# A minibinder on the helical face of a rubrerythrin domain

A tyrosine stood out on the target's binding face, neighbored by a histidine, a phenylalanine and a stretch of aliphatic side chains. The target was a rubrerythrin diiron-binding domain-containing protein from unclassified Candidatus Cloacimonadota, possibly represented here by a single domain.

Target sequence: MNNLSVNEVVEFALNIERNGKEFYEKALTRKDLSPQAKELLTKLRNEEIKHEAYFKTLGERQDLNEYMDPDGFSQTSSYLNSIVKAHIFNKPGAAVKLATEAKSMEEILKFAMQFEKDTLLYFHSLKEKTNNETAAKAVDAIIKEEIKHLEILGNYLDNL

The binder was a three-helix protein of 63 residues.

Starting sequence: MTLIEFQKMVLERAENGELTHDEIMMDMIIILIGMLMSKPTKEEQEKQNYYLERILDIWQEMQ

Here is the predicted structure of the unmutated complex.
Amino acid sequence: MNNLSVNEVVEFALNIERNGKEFYEKALTRKDLSPQAKELLTKLRNEEIKHEAYFKTLGERQDLNEYMDPDGFSQTSSYLNSIVKAHIFNKPGAAVKLATEAKSMEEILKFAMQFEKDTLLYFHSLKEKTNNETAAKAVDAIIKEEIKHLEILGNYLDNL
Amino acid sequence: MTLIEFQKMVLERAENGELTHDEIMMDMIIILIGMLMSKPTKEEQEKQNYYLERILDIWQEMQ
């Protein structure tokens, strides 16, 4: 019987959300943003703040922290770690560096697009690794919801 | 808390209207990653599938 503690899974999710939040926070300090770009980036930043806070709350729950499954990870965690390493903001300081060194508002929005694309790749990789039809259906539904984020970003890029 | 205990809690909170659409999605992401990393028995997998399917149904109805 191999059960994984929720806390171990929450740490994976928390890192992604924290990196996204750092990118958007730094991007919003730029002086070259149009009012429309500032509004979009503020919305995306606020969503990352909510997501990070939610996962922090989950990771701090006393009852979650007391249920550590000693049987550990499957080989699948190594695969997922490889996908996370390829994520645009994974390297320490990468989110802040990209937001600071971007040469234009257009470049900022393209980095935001890449963040969403890398996150979608993670979900597709998760679906590829599961042999569970119920899990695959849920991943497909989440992918459809995340694609709406790409559509919003793409529309802004088209109307620069 | 085990993964199945977490799933049960999420379902109960979702049924009681205690979670937003976004919060349920975040919970499902945690559940899906956990299911992939676990090696459940057949009985455990059936419970995981049951709770996830119920959570997904509620989430999709909230649109």
């Amino acid at each position: 019987m191999n059960n994984l503690s929720v806390n171990e899974v929450v740490e994976f999710a928390l890192n992604i959300e924290r990196n996204g939040k750092e990118f958007y926070e730094k991007a919003l300090t730029r002086k070259d943003l149009s009012p429309q770009a500032k509004e979009l980036l503020t919305k995306l930043r606020n969503e990352e703040i909510k997501h990070e806070a939610y996962f922090k709350t989950l990771g701090e729950r006393q009852d979650l922290n007391e249920y550590m499954d000693p049987d550990g990870f499957s080989q699948t965690s190594s695969y997922l770690n490889s996908i996370v390493k390829a994520h645009i903001f994974n390297k320490p300081g990468a989110a802040v560096k990209l937001a600071t060194e971007a040469k234009s508002m257009e470049e900022i929005l393209k980095f935001a697009m890449q963040f969403e694309k890398d996150t979608l790749l993670y979900f597709h990789s998760l679906k590829e690794k599961t042999n569970n039809e119920t899990a695959a259906k849920a991943v497909d539904a989440i992918i459809k919801e995340e694609i709406k984020h790409l559509e919003i970003l793409g529309n802004y890029l088209d109307n620069l | 808390m085990t993964l199945i205990e977490f799933q049960k809690m999420v379902l109960e909170r979702a049924e009681n209207g205690e979670l937003t659409h976004d919060e349920i999605m975040m919970d499902m992401i945690i559940i899906l990653i956990g299911m992939l990393m676990s090696k459940p028995t057949k009985e455990e997998q059936e419970k995981q599938n049951y709770y996830l399917e119920r959570i997904l149904d509620i989430w999709q109805e909230m649109q």

All structures and outcomes described here were predicted by computation, and none was measured in an experiment.

That tyrosine, target Y54, met E23, M26 and D27 of the binder's second helix, which continued across the site with a row of hydrophobic residues. Binder helix 1 lay beside target L58 and L64, and helix 3 followed the target from N132 to E145. Each step was compared with the parent sequence, the best design up to that point, and its mutations were carried forward only if the calculation favored them.

## The central helix and its flanks

Step 1 introduced L3E/H21V, and predicted binding was weaker. In binder helix 1, L3 had no steady partner, and glutamate only grazed target Y67. In helix 2, valine gave up the histidine's faint contact with target E145. Binder M1 also lost its backbone hydrogen bond to target D63, so a disturbed N-terminus may have contributed.

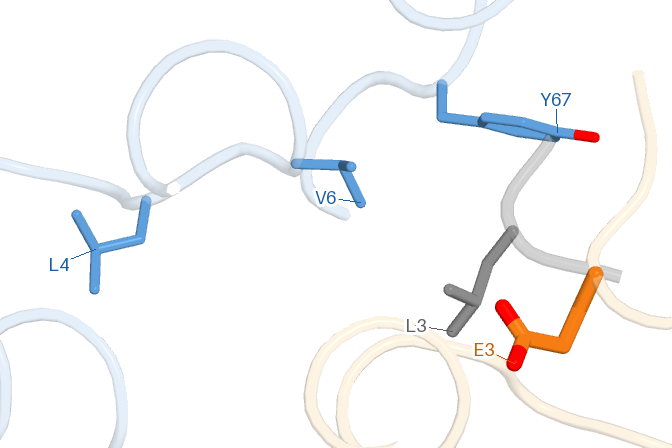
L3E is shown near target L4, V6 and Y67, with the old side chain in gray, the new one in orange and target residues in blue. Dashes in these pictures mark polar contacts in a single prediction; only those that persist from model to model count as bonds in the text.

With M28V/I33V in step 2, the modelled interface deteriorated. Both mutations shortened side chains in binder helix 2. V28 scarcely reached target I142, where methionine had rested, and V33 kept target V9 but lost Y122 and L126. The valines probably left hydrophobic surface uncovered.

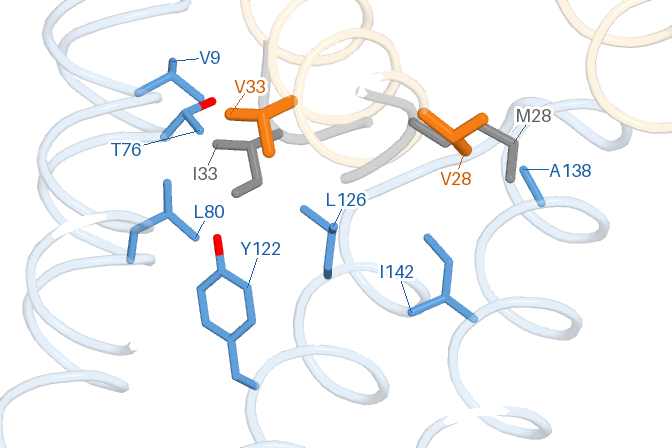
M28V and I33V are shown with target V9, Y122, L126, A138 and I142.

Step 3, D27Y/E53S, was strongly disfavored by the calculation. In binder helix 2, D27 had lain against target Y54 and hydrogen-bonded to it, a natural pairing of carboxylate and hydroxyl. Tyrosine contacted target L58 instead. E53 in helix 3 had only brushed target T134 and K137, making position 27 the likelier cause.

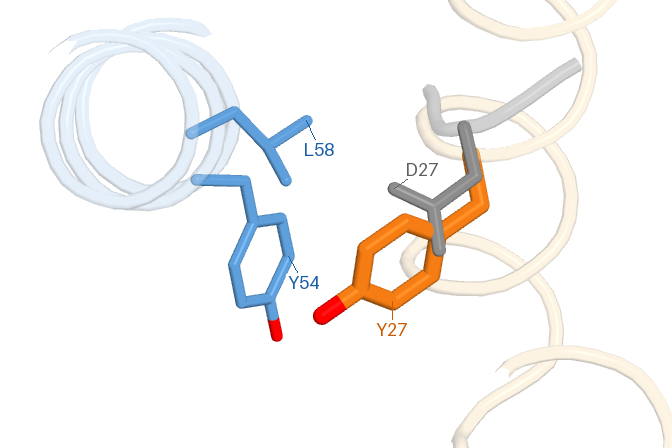
D27Y is shown beside target Y54 and L58.

L3I/L52Y, in step 4, made predicted binding much weaker. L52 in binder helix 3 had nestled among target T134, A135 and A138, while binder L3 had no stable contact. The variant could not be placed reliably, so crowding of that close fit by tyrosine remained a conjecture.

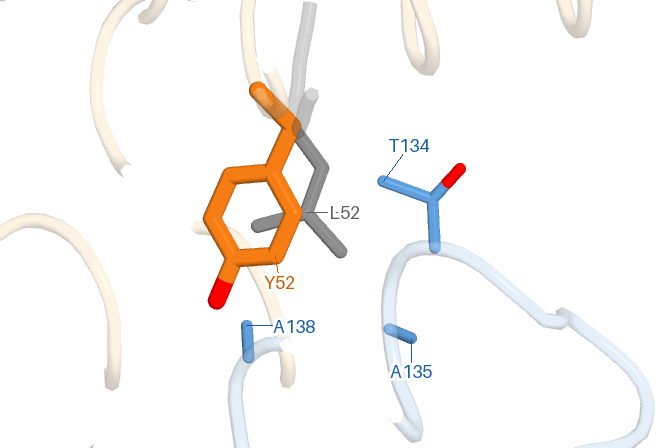
L52Y is shown with target T134, A135 and A138.

Step 5 combined F6Y/E53F and gave weaker predicted binding. In binder helix 1, F6 had touched both target L58 and L64, whereas tyrosine retained only L64. Its hydroxyl may have suited the leucine patch poorly. Binder F53 offered little in exchange, merely skimming target T134.

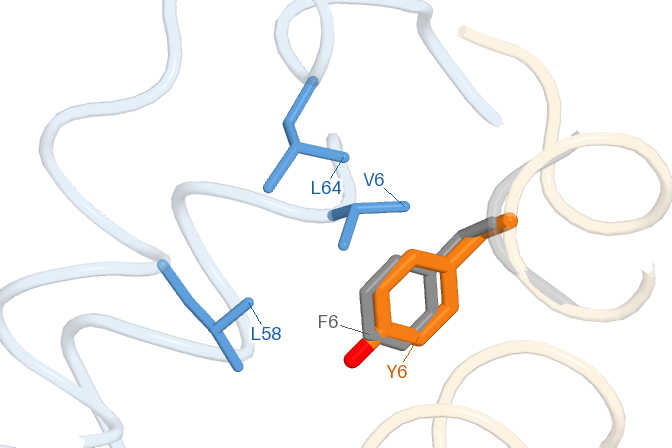
F6Y is shown near target V6, L58 and L64.

## The third helix and the loop before it

In step 6, S38I/W59F improved the modelled interface and entered the parent sequence. In the binder loop, serine had lacked a steady partner, while isoleucine leaned on target E66. In helix 3, phenylalanine kept the tryptophan's contacts with target A141 and E145, though not I142, and binder H21 settled against target E145. Either the added loop packing or the smaller ring could have been responsible.

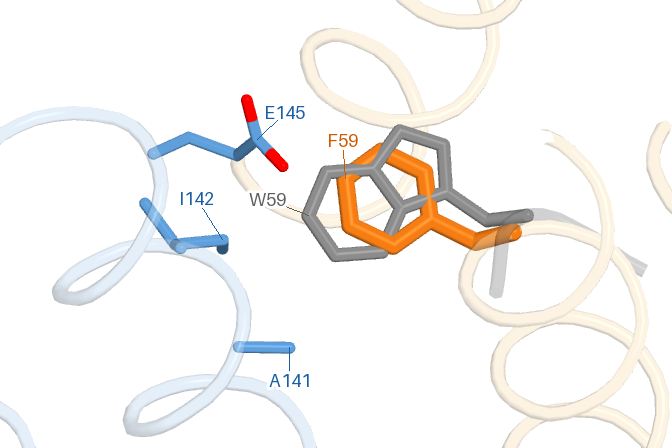
W59F is shown against target A141, I142 and E145.

Step 7 brought L19D/N49M, and predicted binding became far weaker. N49 in binder helix 3 had hydrogen-bonded to target N132 and contacted T134. Methionine still touched N132 but lacked the amide to bond with it. Aspartate at binder loop position 19 also gave up a glancing contact with target Y54, probably the smaller loss.

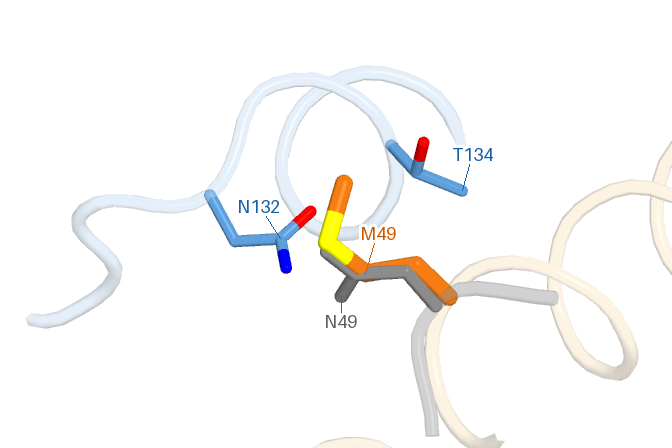
N49M is shown with target N132 and T134.

L36F/F59H, step 8, was disfavored by the calculation. Near the end of binder helix 2, F36 preserved packing with target T76, L126 and T130 but lost K129 and a backbone hydrogen bond to T76. Binder H59, more polar than phenylalanine, left target E145 and hardly reached A141. Either loss could have mattered.

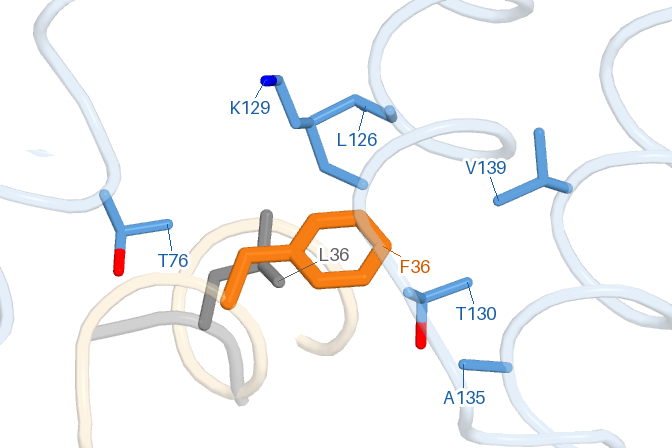
L36F is shown among target T76, L126, K129 and T130.

## The hydrophobic core and the tyrosine beside it

After E23R/I29P in step 9, the modelled interface deteriorated sharply. Both helix 2 positions kept their target partners, Y54 for R23, and F123 and I142 for P29, so the local contacts explained little. Proline lacks a backbone amide hydrogen and may have strained the helix. Backbone bonds from the binder's N-terminus to target N65 and E66 also disappeared.

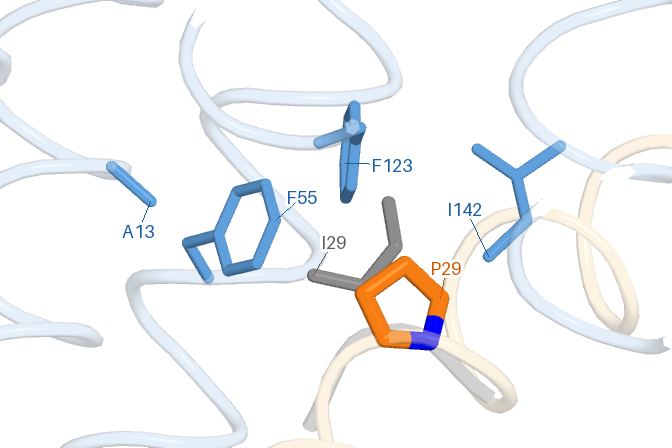
I29P is shown with target A13, F55, F123 and I142.

Step 10, F6R/E23D, weakened predicted binding. Binder R6 formed a salt bridge with target D63, and binder D23 formed one with target K50. These replaced packing on target L58 and L64 and on target Y54, respectively. Ion pairs compete with water, and here they apparently did not repay the lost nonpolar contact.

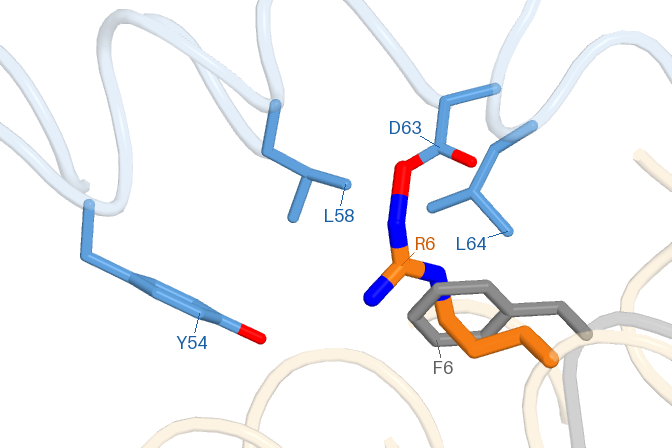
F6R is shown near target Y54, L58, D63 and L64.

Step 11 paired D27Y/I33M, which the calculation heavily disfavored. Binder position 27 again traded its hydrogen bond with target Y54 for contact with L58. M33 touched target V9, as isoleucine did in this parent sequence. The repeated result pointed toward the aspartate's bond, although D27Y was never tested alone.

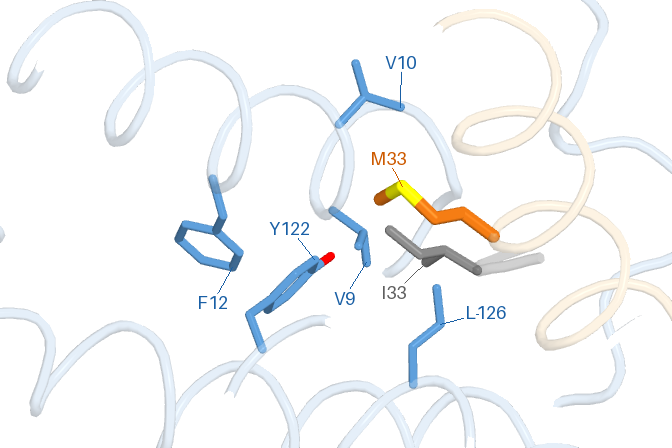
I33M is shown with target V9, V10, F12, Y122 and L126.

For I33M/N49F in step 12, predicted binding was much weaker. This time binder M33 reached target Y122 and L126 as well as V9. Binder F49, however, lay against target N132 without the asparagine's hydrogen bond or its contact with T134. The wider core packing seemed unable to offset that loss.

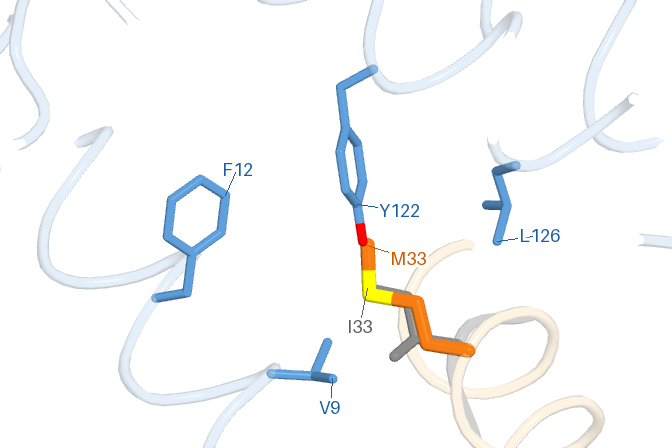
I33M is shown beside target V9, F12, Y122 and L126.

Step 13 introduced M26F/I38Y, and the modelled interface deteriorated. In binder helix 2, F26 kept the methionine's target neighbors, H51, Y54 and F55. In the loop, Y38 exchanged target E66 for V6, Y67, M68 and D69. Meanwhile binder I30 lost target F55, and the backbone bonds to target N65 and E66 were lost, suggesting that the larger rings displaced existing contacts.

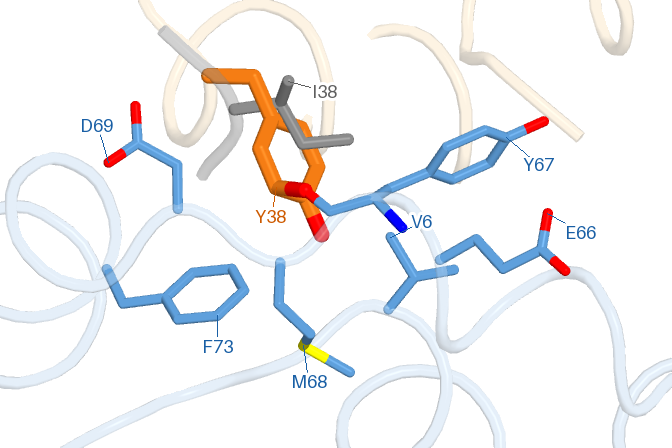
I38Y is shown with target V6, E66, Y67, M68 and D69.

## The alanine surface and the histidine patch

L3I/L56W in step 14 left predicted binding far weaker. In binder helix 3, tryptophan extended the leucine's footprint from target K137 and A138 to T134 and A141. I3 gained target V6 but lost a backbone bond to E66. Binder H21 and M28 parted from target E145 and I142, so the bulky indole may have wedged the surfaces apart.

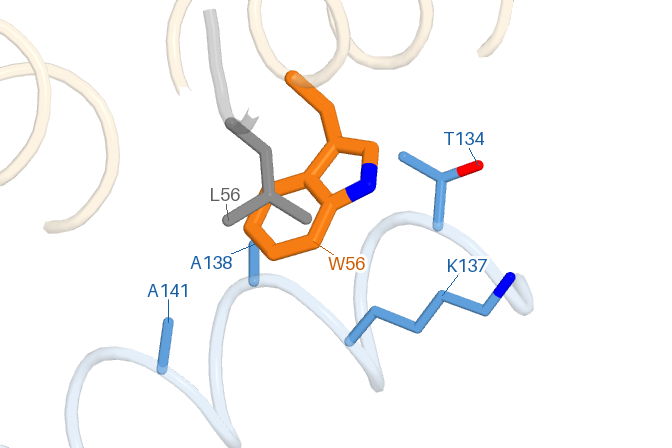
L56W is shown against target T134, K137, A138 and A141.

Step 15, F6Y/M26E, was strongly disfavored in the calculation. Binder Y6 again failed to hold target L58. E26 occupied the methionine's place among target H51, Y54 and F55, and hydrogen-bonded to H51, but it came close to target E17. Enclosing a carboxylate near another negative charge probably cost more than the bond returned.

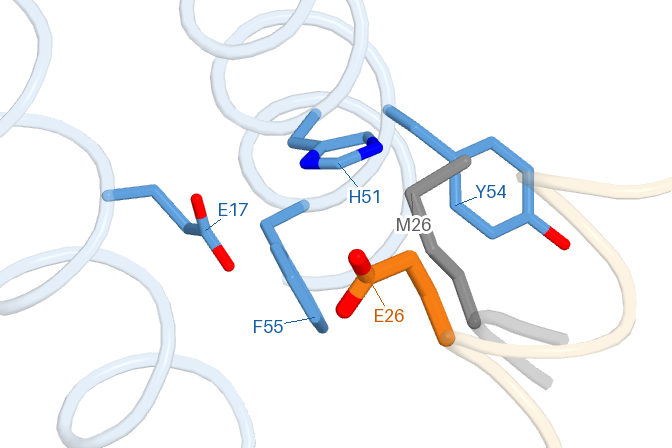
M26E is shown with target E17, H51, Y54 and F55.

With D22R/N49G in step 16, the modelled interface deteriorated greatly. Early in binder helix 2, D22 had only a light contact with target H51 in this parent sequence. Arginine packed against it and formed a salt bridge with target E146. Binder G49, however, lost the bond to target N132 and most contact with T134, and glycine may also have loosened helix 3.

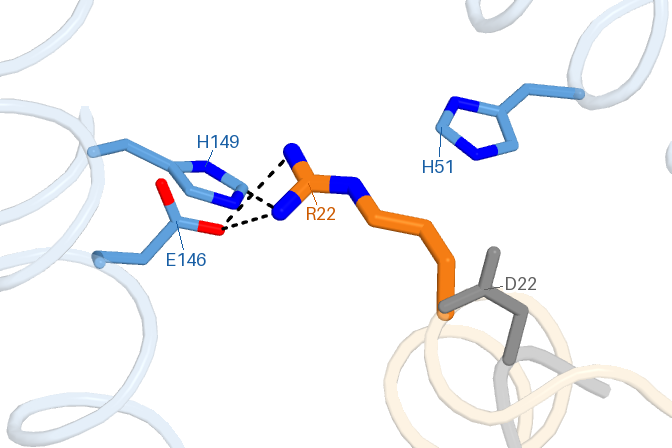
D22R is shown near target H51, E146 and H149.

## The leucine patch and the adjoining core

Step 17 introduced F6W/M9L, and predicted binding was stronger, so both helix 1 mutations joined the parent sequence. Tryptophan kept the phenylalanine's contacts with target L58 and L64, while leucine, like methionine, only brushed target R61. Binder I30 regained target V9. The broader ring may have covered the leucines better, but the contacts changed little and did not separate the two mutations.

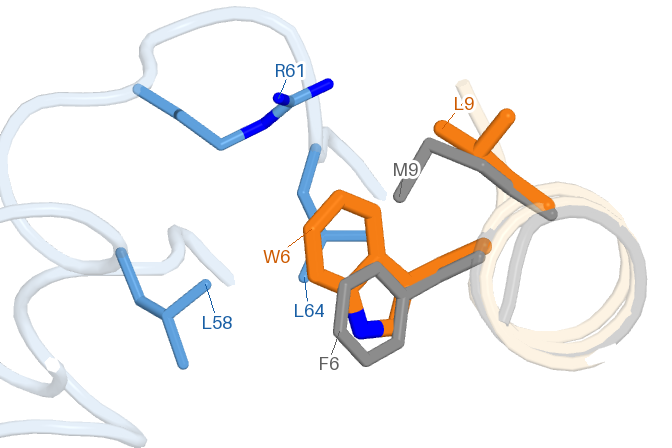
F6W and M9L are shown with target L58, R61 and L64.

In step 18, M26E/Q45E gave much weaker predicted binding. E45 in binder helix 3 turned a marginal contact with target N132 into a hydrogen bond. Binder E26 once more bonded to target H51 while approaching E17. A similar result with a different companion mutation strengthened the inference that negative charge was unsuitable at position 26.

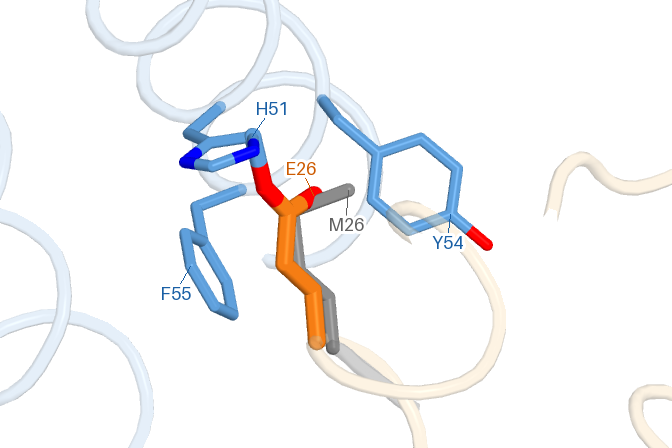
M26E is shown among target H51, Y54 and F55.

Step 19, I30G/M37L, was disfavored by the calculation. At the end of binder helix 2, L37 lost target F12 but kept F73, adding V6, V9, M68, T76 and a backbone bond to D69. In the middle of that helix, glycine removed the isoleucine's packing against target V9, V10 and F55. The resulting gap probably outweighed those gains.

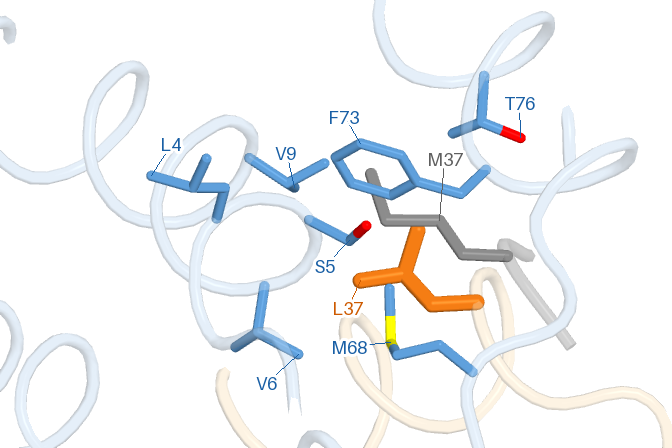
M37L is shown with target V6, V9, M68, F73 and T76.

## The interface as a whole

The best design came from step 17 and carried F6W/M9L/S38I/W59F. Its predicted binding was far stronger than that of the starting design, and its interface was modelled with confidence.

Final sequence: MTLIEWQKLVLERAENGELTHDEIMMDMIIILIGMLMIKPTKEEQEKQNYYLERILDIFQEMQ

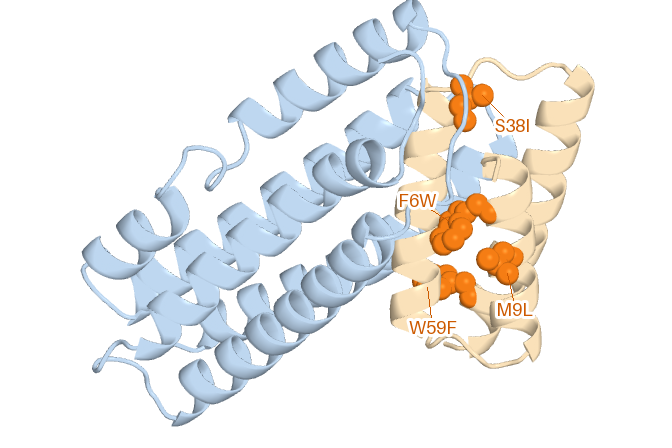
The final complex is shown with the target in pale blue, the binder in pale orange and the side chains that differ from the start as orange spheres.

Because mutations came in pairs, preferences at single positions remained inferences. The predictions favored a hydrophobic face on binder helix 2, built from M26, M28, I29, I30, L32, I33, L36 and M37. Short polar side chains bordered it, with binder D27 bonding to target Y54 and binder N49 to target N132. Every step that replaced either was strongly disfavored.

On the binder's flanks, the calculation preferred tryptophan at position 6 over the target's leucines, isoleucine at loop position 38, leucines at 52 and 56 against the target's alanines, and phenylalanine at 59. It disfavored designs with proline, glycine or shortened side chains in the central hydrophobic row, an acid at 26, or large aromatics at 52 and 56. New salt bridges and wider contacts did not improve predicted binding when they came at the expense of established packing or the hydrogen bonds to target Y54 and N132.